Side-chain replacements in a minibinder against ribonuclease H

A tryptophan, set beside a lysine and a helical turn from a second tryptophan, marked one end of the site on bacterial ribonuclease H, the enzyme that cleaves RNA in RNA–DNA hybrids. Elsewhere the site presented acidic residues and polar loops.

Target sequence: MEDELTAVSIYTDGACSGNPGPGGWAAILVWGERELELSGGESHTTNQRMEIQAVVEGLRGLKRPCKVTVYSDSAYVVNCFTQKWYVKWQRTGWVNSSNQPVKNRDLWELLIEQLDLHDVQFGKVKGHSGHHYNERCDALARAAVKR

Starting 91-residue minibinder: RLSEEEVADEYYRLFRRTRFYDRLNYKERGYLKDDAYRYMRARYRYRDNRSSEEYRRAREALRDFVRELQGDEKLISDGDLDYPLDRYLRR

Here is the predicted structure of the unmutated complex.
């Protein structure tokens, strides 16, 4: 057990104008009394890619191993981890149960690298402050859409 | 017989009854609606000629969206996407 793991909350969101189309992502890292806002855009992407990328970039914003709760409202992202899709995909060589290549493998692999560095769980937004961060993150992601 | 809009509305209503739909957030549901309506409008317009580029692209977009979002689950098959439509189009 590591005594130095900082507890961090990471709020994430993705947005896309069209799907595919111009997209944006955002993450807000919160620890103690501190916050860090991250965002970026892509000229041609999908909402699904932006949702994954928000989590990747949020975790990459950490300077050391942390105990992280990630908040995402994307069923695509959350189900991957709660149902262990990525564990199965690694064993099958990234072929899903429909015998199709898994889409967005590049971003999933980056995310898995981050999961090896941090103690990560996915949570549900709670309370007034949690909803505030979720709303701010949504606004940042939409503002970051690269038209 | 149903109008193009009524067919698209009915098709989307069937999606709203699935576990697939229940798991989507509001943005994902919006993208689903866009893809479902685009597919239905193309399918209605080209009901006598299914080789049109618009029809093929619209069908592929919806199918790919569903396959991607359900990940390693298999909640909706490719056949499910087409089957209810044929019944409603033939009314």
């Amino acid at each position: 057990m590591e005594d130095e793991l900082t507890a961090v909350s990471i709020y994430t969101d993705g947005a896309c104008s069209g799907n595919p189309g111009p997209g944006g992502w955002a993450a807000i890292l919160v620890w103690g009394e501190r916050e860090l806002e991250l965002s970026g855009g892509e000229s041609h992407t999908t909402n699904q890619r932006m949702e994954i990328q928000a989590v990747v970039e949020g975790l990459r914003g950490l300077k050391r191993p942390c105990k992280v709760t990630v908040y995402s409202d994307s069923a695509y992202v959350v189900n991957c981890f709660t149902q262990k899709w990525y564990v199965k995909w690694q064993r099958t060589g990234w072929v899903n149960s429909s015998n199709q290549p898994v889409k967005n493998r590049d971003l999933w692999e980056l995310l898995i690298e981050q999961l090896d560095l941090h103690d990560v769980q996915f949570g549900k937004v709670k309370g007034h402050s949690g909803h505030h961060y979720n709303e701010r993150c949504d606004a940042l992601a939409r503002a970051a859409v690269k038209r | 017989r149903l109008s193009e809009e009524e067919v698209a509305d009915e098709y989307y209503r069937l999606f709203r009854r699935t576990r697939f739909y229940d798991r989507l957030n509001y943005k994902e549901r919006g993208y689903l609606k866009d893809d479902a309506y685009r597919y239905m409008r193309a399918r209605y317009r080209y009901r006598d000629n299914r080789s049109s580029e618009e029809y093929r692209r619209a069908r592929e977009a919806l199918r790919d969206f569903v396959r991607e979002l359900q990940g390693d689950e298999k909640l909706i098959s490719d056949g499910d996407l087409d089957y209810p439509l044929d019944r409603y189009l033939r009314r």

All structures and outcomes described here were predicted by computation, and none was checked by experiment. Each mutant was made from the best design so far, the incumbent, and compared with it.

1. The first mutant was Y26Q/F65E. Binder Y26, in helix 3, had no consistent target contact, while F65, in helix 4, rested against target Q48. The pair was predicted to be harmless but no improvement, so the incumbent stayed. Q26 found no regular partner, and E65 only grazed target N19 and Q48. Binder E68 lost its hydrogen bond to target Q48, and binder L69 its packing against target Y76, suggesting some tolerance in this patch.

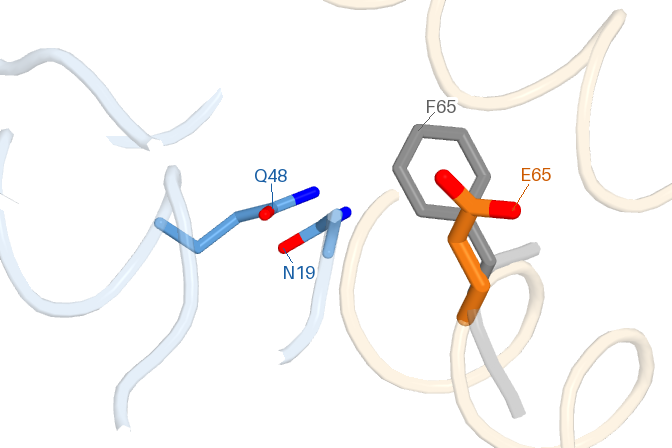
F65E near target N19 and Q48, with the old side chain gray, the new one orange and target residues blue. These views use one predicted model apiece and draw its polar contacts as dashes; the discussion ignores those that don't recur across predictions.

2. Y31S replaced a helix 3 tyrosine that lay against target C16, N19 and N47 and hydrogen-bonded to the C16 backbone. Predicted binding was weaker, and the mutant was set aside. It could not be placed reliably on the target. Serine retained a hydroxyl but probably could not cover the surface that the ring had occupied.

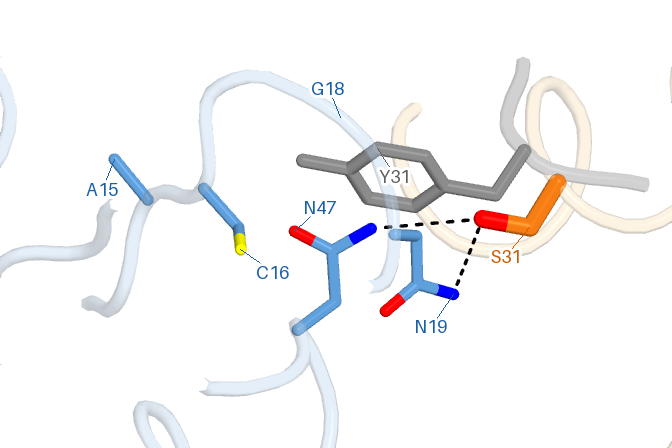
Y31S with target A15, C16, G18, N19 and N47.

3. D64N/L69P altered helix 4, where D64 formed a salt bridge with target K103 and L69 nestled against target Q48 and Y76. The combination was predicted to be very harmful, and no dependable complex emerged. Proline may have distorted the helix, and asparagine lacked the charge for the bridge, but their effects could not be separated.

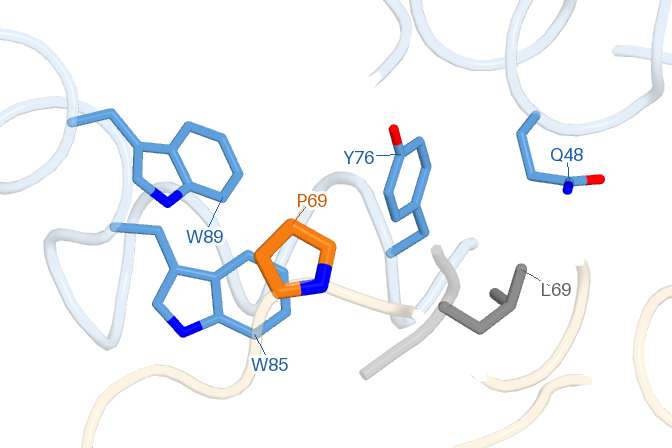
L69P, overlaid on the incumbent's pose, with target Q48, Y76, W85 and W89.

4. D72R reversed a charge in a binder loop. The aspartate had fitted among target W85, K88, W89 and S97, forming a salt bridge with K88 and hydrogen bonds with W89 and S97. Predicted binding became far weaker, with the binder's position uncertain. Arginine presumably repelled the lysine and could not accept a hydrogen bond from the tryptophan's indole NH.

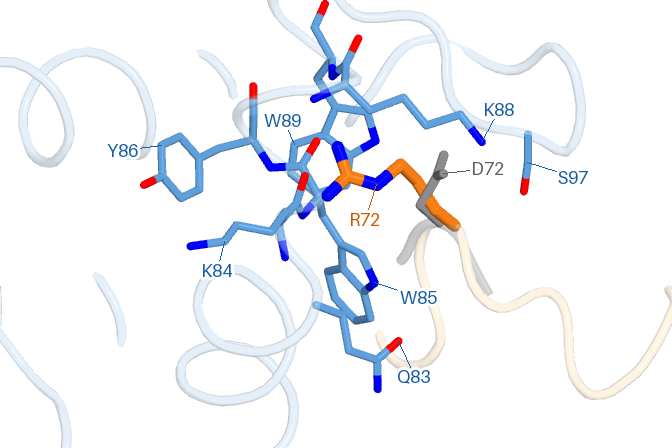
D72R, overlaid on the incumbent's pose, with target Q83, K84, W85, Y86, K88, W89 and S97.

5. G71Q added a side chain to the neighbouring loop glycine, which brushed target W85, W89 and N96. This replacement was predicted to be harmful and yielded no trustworthy arrangement. Glutamine may have crowded the tryptophans or disfavored a backbone turn open to glycine.

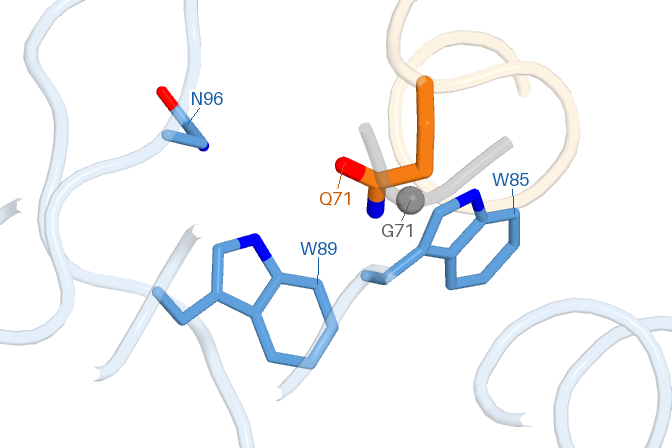
G71Q beside target W85, W89 and N96.

6. Y31F removed the hydroxyl through which the binder's tyrosine bonded to the backbone of target C16. Predicted binding was stronger, and the mutant became the incumbent. F31 lay against target C16, G18, N19 and N47, while binder E28 came near the similarly charged target E51. Taken with Y31S, this suggested that the surface rewarded the ring's packing and had no need of the hydroxyl.

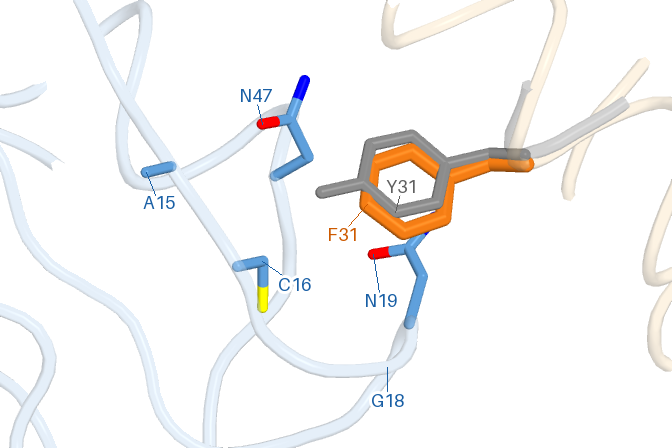
Y31F with target A15, C16, G18, N19 and N47.

7. N25Y enlarged a binder loop residue that hydrogen-bonded to both the side chain and backbone of target D73. It was predicted to be very harmful. Tyrosine spread over target D73, S74, A75 and K124 without those bonds. Binder E28 gained bonds to the backbone of target A75 and Y76, but binder F31 left target C16 and G18. The added contact apparently could not repay the loss of a precise polar fit.

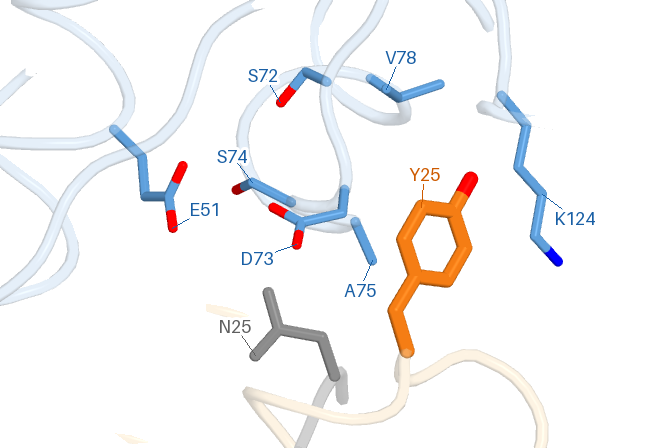
N25Y among target E51, S72, D73, S74, A75, V78 and K124.

8. E28P replaced a helix 3 glutamate that hydrogen-bonded to target S74 and sat near target E51. The result was much weaker predicted binding, with no well-defined complex. Proline could not supply the side-chain bond and may also have disturbed the helix carrying binder K27 and F31.

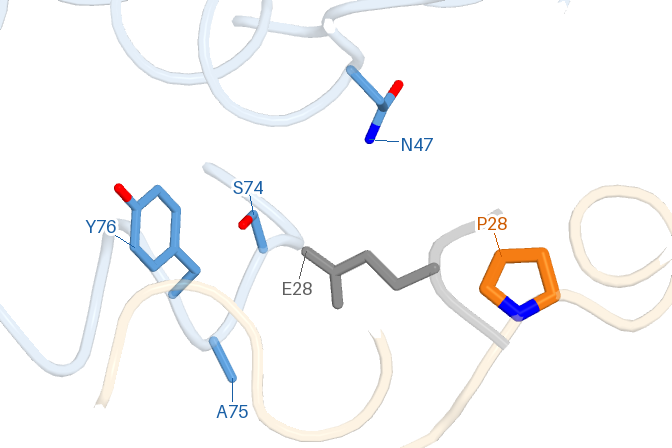
E28P, overlaid on the incumbent's pose, with target N47, S74, A75 and Y76.

9. G71L/D72V put hydrophobic residues in the loop facing target W85 and W89, where the aspartate also engaged target K88 and S97. The pair was predicted to be severely harmful, and its contacts could not be assigned with confidence. Crowding at position 71 and lost polar bonds at 72 were both plausible causes.

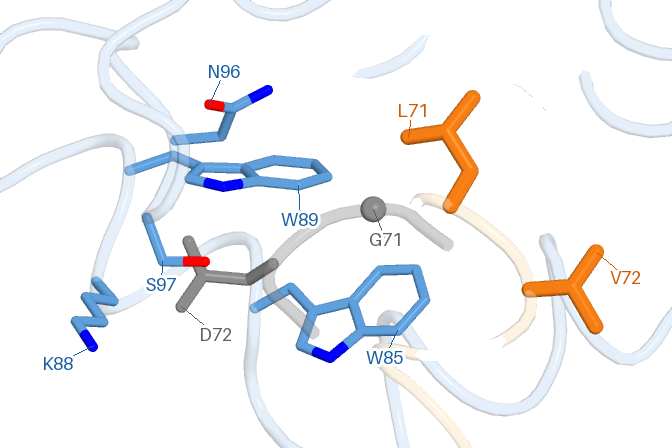
G71L/D72V, overlaid on the incumbent's pose, with target W85, K88, W89, N96 and S97.

10. R67Y exchanged a helix 4 arginine that leaned on target Q100. It was predicted to be helpful and joined Y31F in the incumbent. Tyrosine only skimmed Q100. Binder E28 drew away from target E51, while binder E68 and E73 lost packing against target Y76 and Q83, respectively. These contacts did not clearly explain the gain.

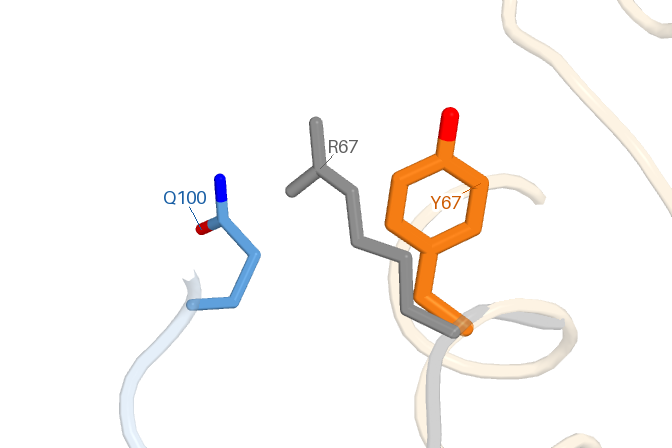
R67Y beside target Q100.

11. T18S/R23Q changed a loop threonine with no lasting target contact and a helix 2 arginine that scarcely reached target A75 and N79. Predicted binding was stronger, so both replacements were carried forward. Q23 settled against A75 and hydrogen-bonded to N79, binder E68 regained its packing with target Y76, and S18 remained unengaged. The shorter, neutral amide may have fitted better, although neither replacement was examined alone.

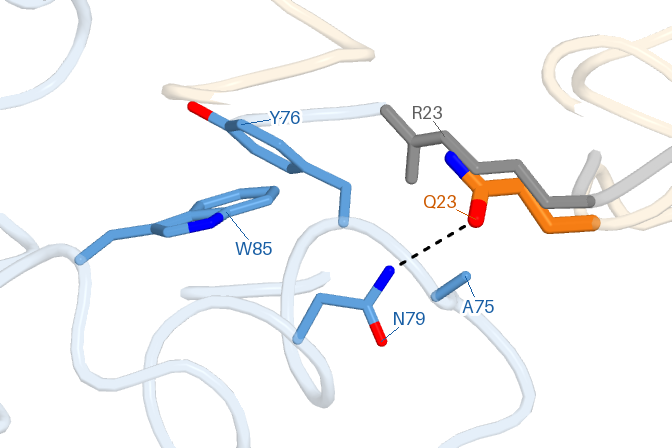
R23Q with target A75, Y76, N79 and W85.

12. N25Y/D72Y replaced both the asparagine bonded to target D73 and the aspartate bonded to target K88, W89 and S97. Predicted binding was far weaker, and the binder found no convincing placement. N25Y had already fared badly alone, so the share due to D72Y was unknown, though tyrosine lacked the charge to pair with the lysine.

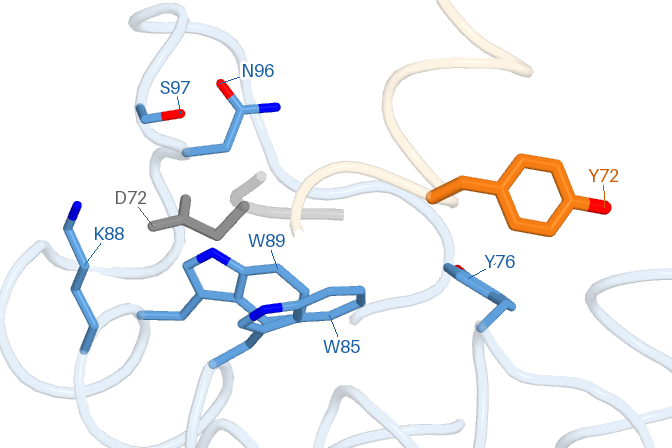
D72Y, overlaid on the incumbent's pose, with target Y76, W85, K88, W89, N96 and S97.

13. Q70V changed the end of helix 4, where glutamine lightly touched target W85. This was predicted to be very harmful. Valine kept that glancing contact, but binder D72 lost its packing against W85 and its salt bridge with target K88. A β-branched side chain may have reshaped the helix end and displaced the following loop.

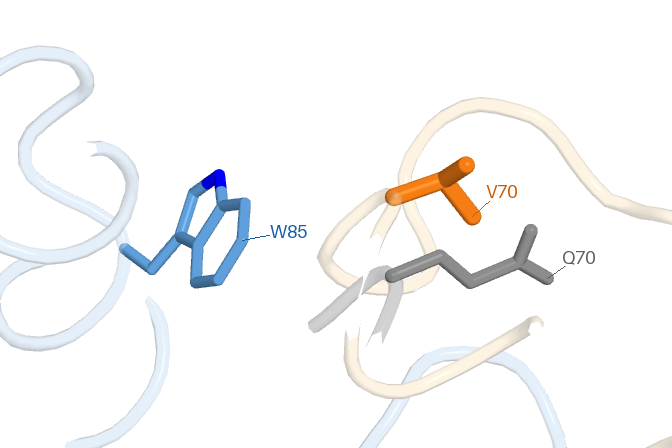
Q70V beside target W85.

14. E28Q neutralized the glutamate that bonded to target S74 and again lay close to target E51. Despite the removal of an apparent repulsion, predicted binding was much weaker. Q28 held no persistent contact, binder N25 lost its bond to the backbone of target D73, and binder K27 lost its salt bridge with target E51. The carboxylate seemed to help position this whole segment.

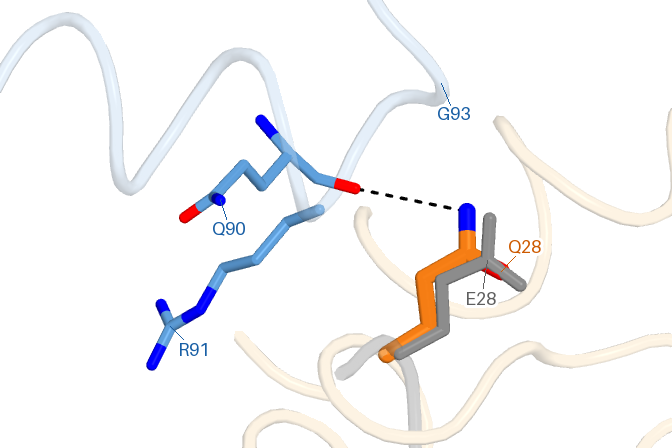
E28Q, with the old binder overlaid on the new pose, near target Q90, R91 and G93.

15. N25M put a flexible, nonpolar side chain in place of the amide bonded to target D73. The replacement was predicted to be highly harmful and left the binding geometry unresolved. Like tyrosine, methionine probably could not reproduce asparagine's short-range hydrogen bonding.

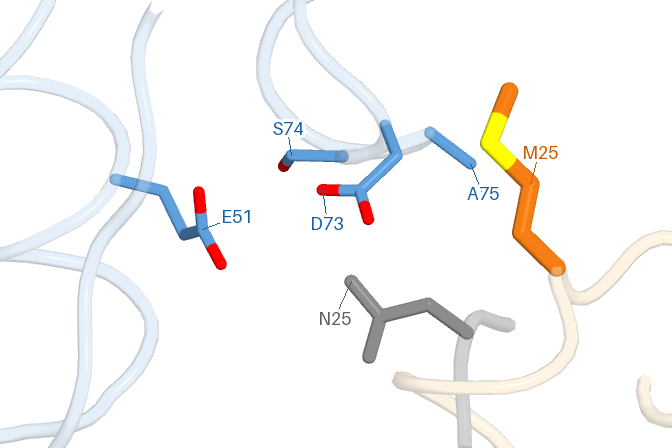
N25M with target E51, D73, S74 and A75.

16. K74M removed the charge from a loop residue resting on target S97. Predicted binding was essentially unchanged, and the incumbent was retained. Methionine grazed target S97 and S98, while binder D72 bonded to S97 through its side chain in place of its backbone. The lysine's charge appeared dispensable.

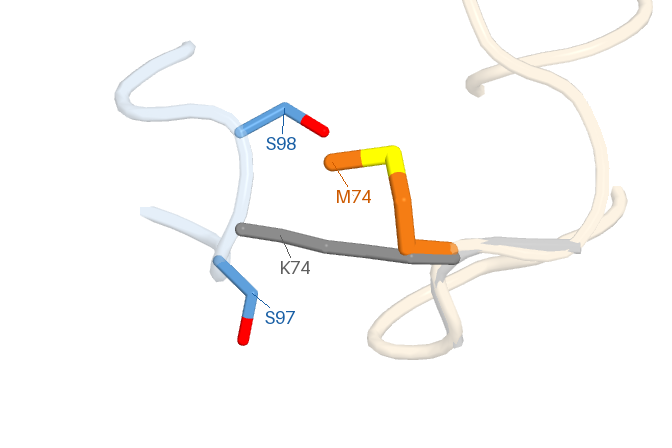
K74M beside target S97 and S98.

17. N25S shortened the residue bonded to target D73 while keeping it polar. It was predicted to be very harmful. Serine preserved the bond to the D73 backbone but not to its side chain. As with N25Y, binder E28 gained bonds to the backbone of target A75 and Y76, and binder F31 slipped off target C16 and G18. Binder Q23 also lost its bond to target N79. Position 25 thus seemed to require both the reach and the amide of asparagine.

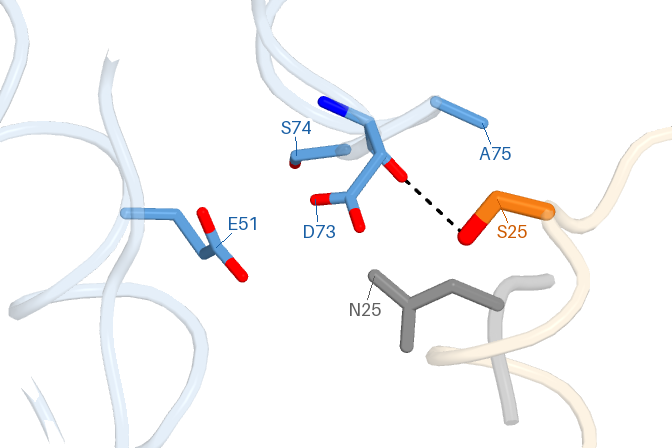
N25S with target E51, D73, S74 and A75.

The best design was mutant 11, which carried T18S/R23Q/Y31F/R67Y. Its predicted binding was far stronger than that of the starting design, and its interface was modelled with confidence.

Final sequence: RLSEEEVADEYYRLFRRSRFYDQLNYKERGFLKDDAYRYMRARYRYRDNRSSEEYRRAREALRDFVYELQGDEKLISDGDLDYPLDRYLRR

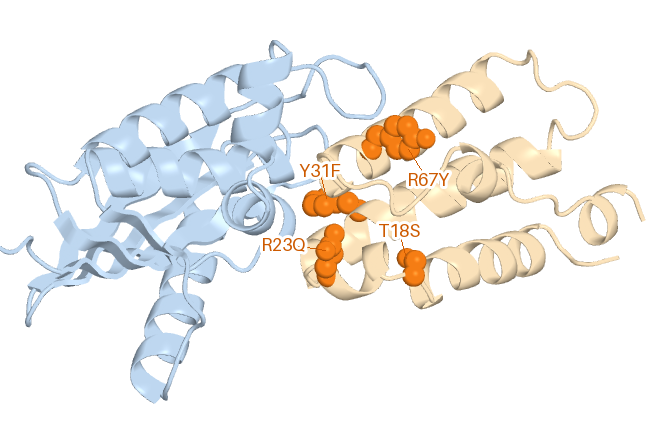
The final complex, with the target pale blue, the binder pale orange and side chains that differ from the start as orange spheres.

Around the target's acidic residues, the predictions favored an exact polar fit: binder N25 against target D73, and a negatively charged E28 bonded to target S74. Binder K27 paired with target D13 and E51, although it was never varied. At binder position 31, an aromatic ring suited the surface of target C16, G18, N19 and N47, with phenylalanine preferred to tyrosine.

At the tryptophan end, the predictions favored binder D72 against target K88, W89 and S97, preceded by glutamine at 70 and glycine at 71. Binder D64, E68 and L69 covered the intervening target Q48, Y76 and K103, though their individual worth was not established. Tyrosine at binder position 67 was also favored, as was Q23 together with S18, while positions 26, 65 and 74 tolerated the replacements tried. The changes to avoid were proline in the interface helices, serine at 31, valine at 70, added bulk at 71, and loss of the amide at 25 or the negative charge at 28 or 72.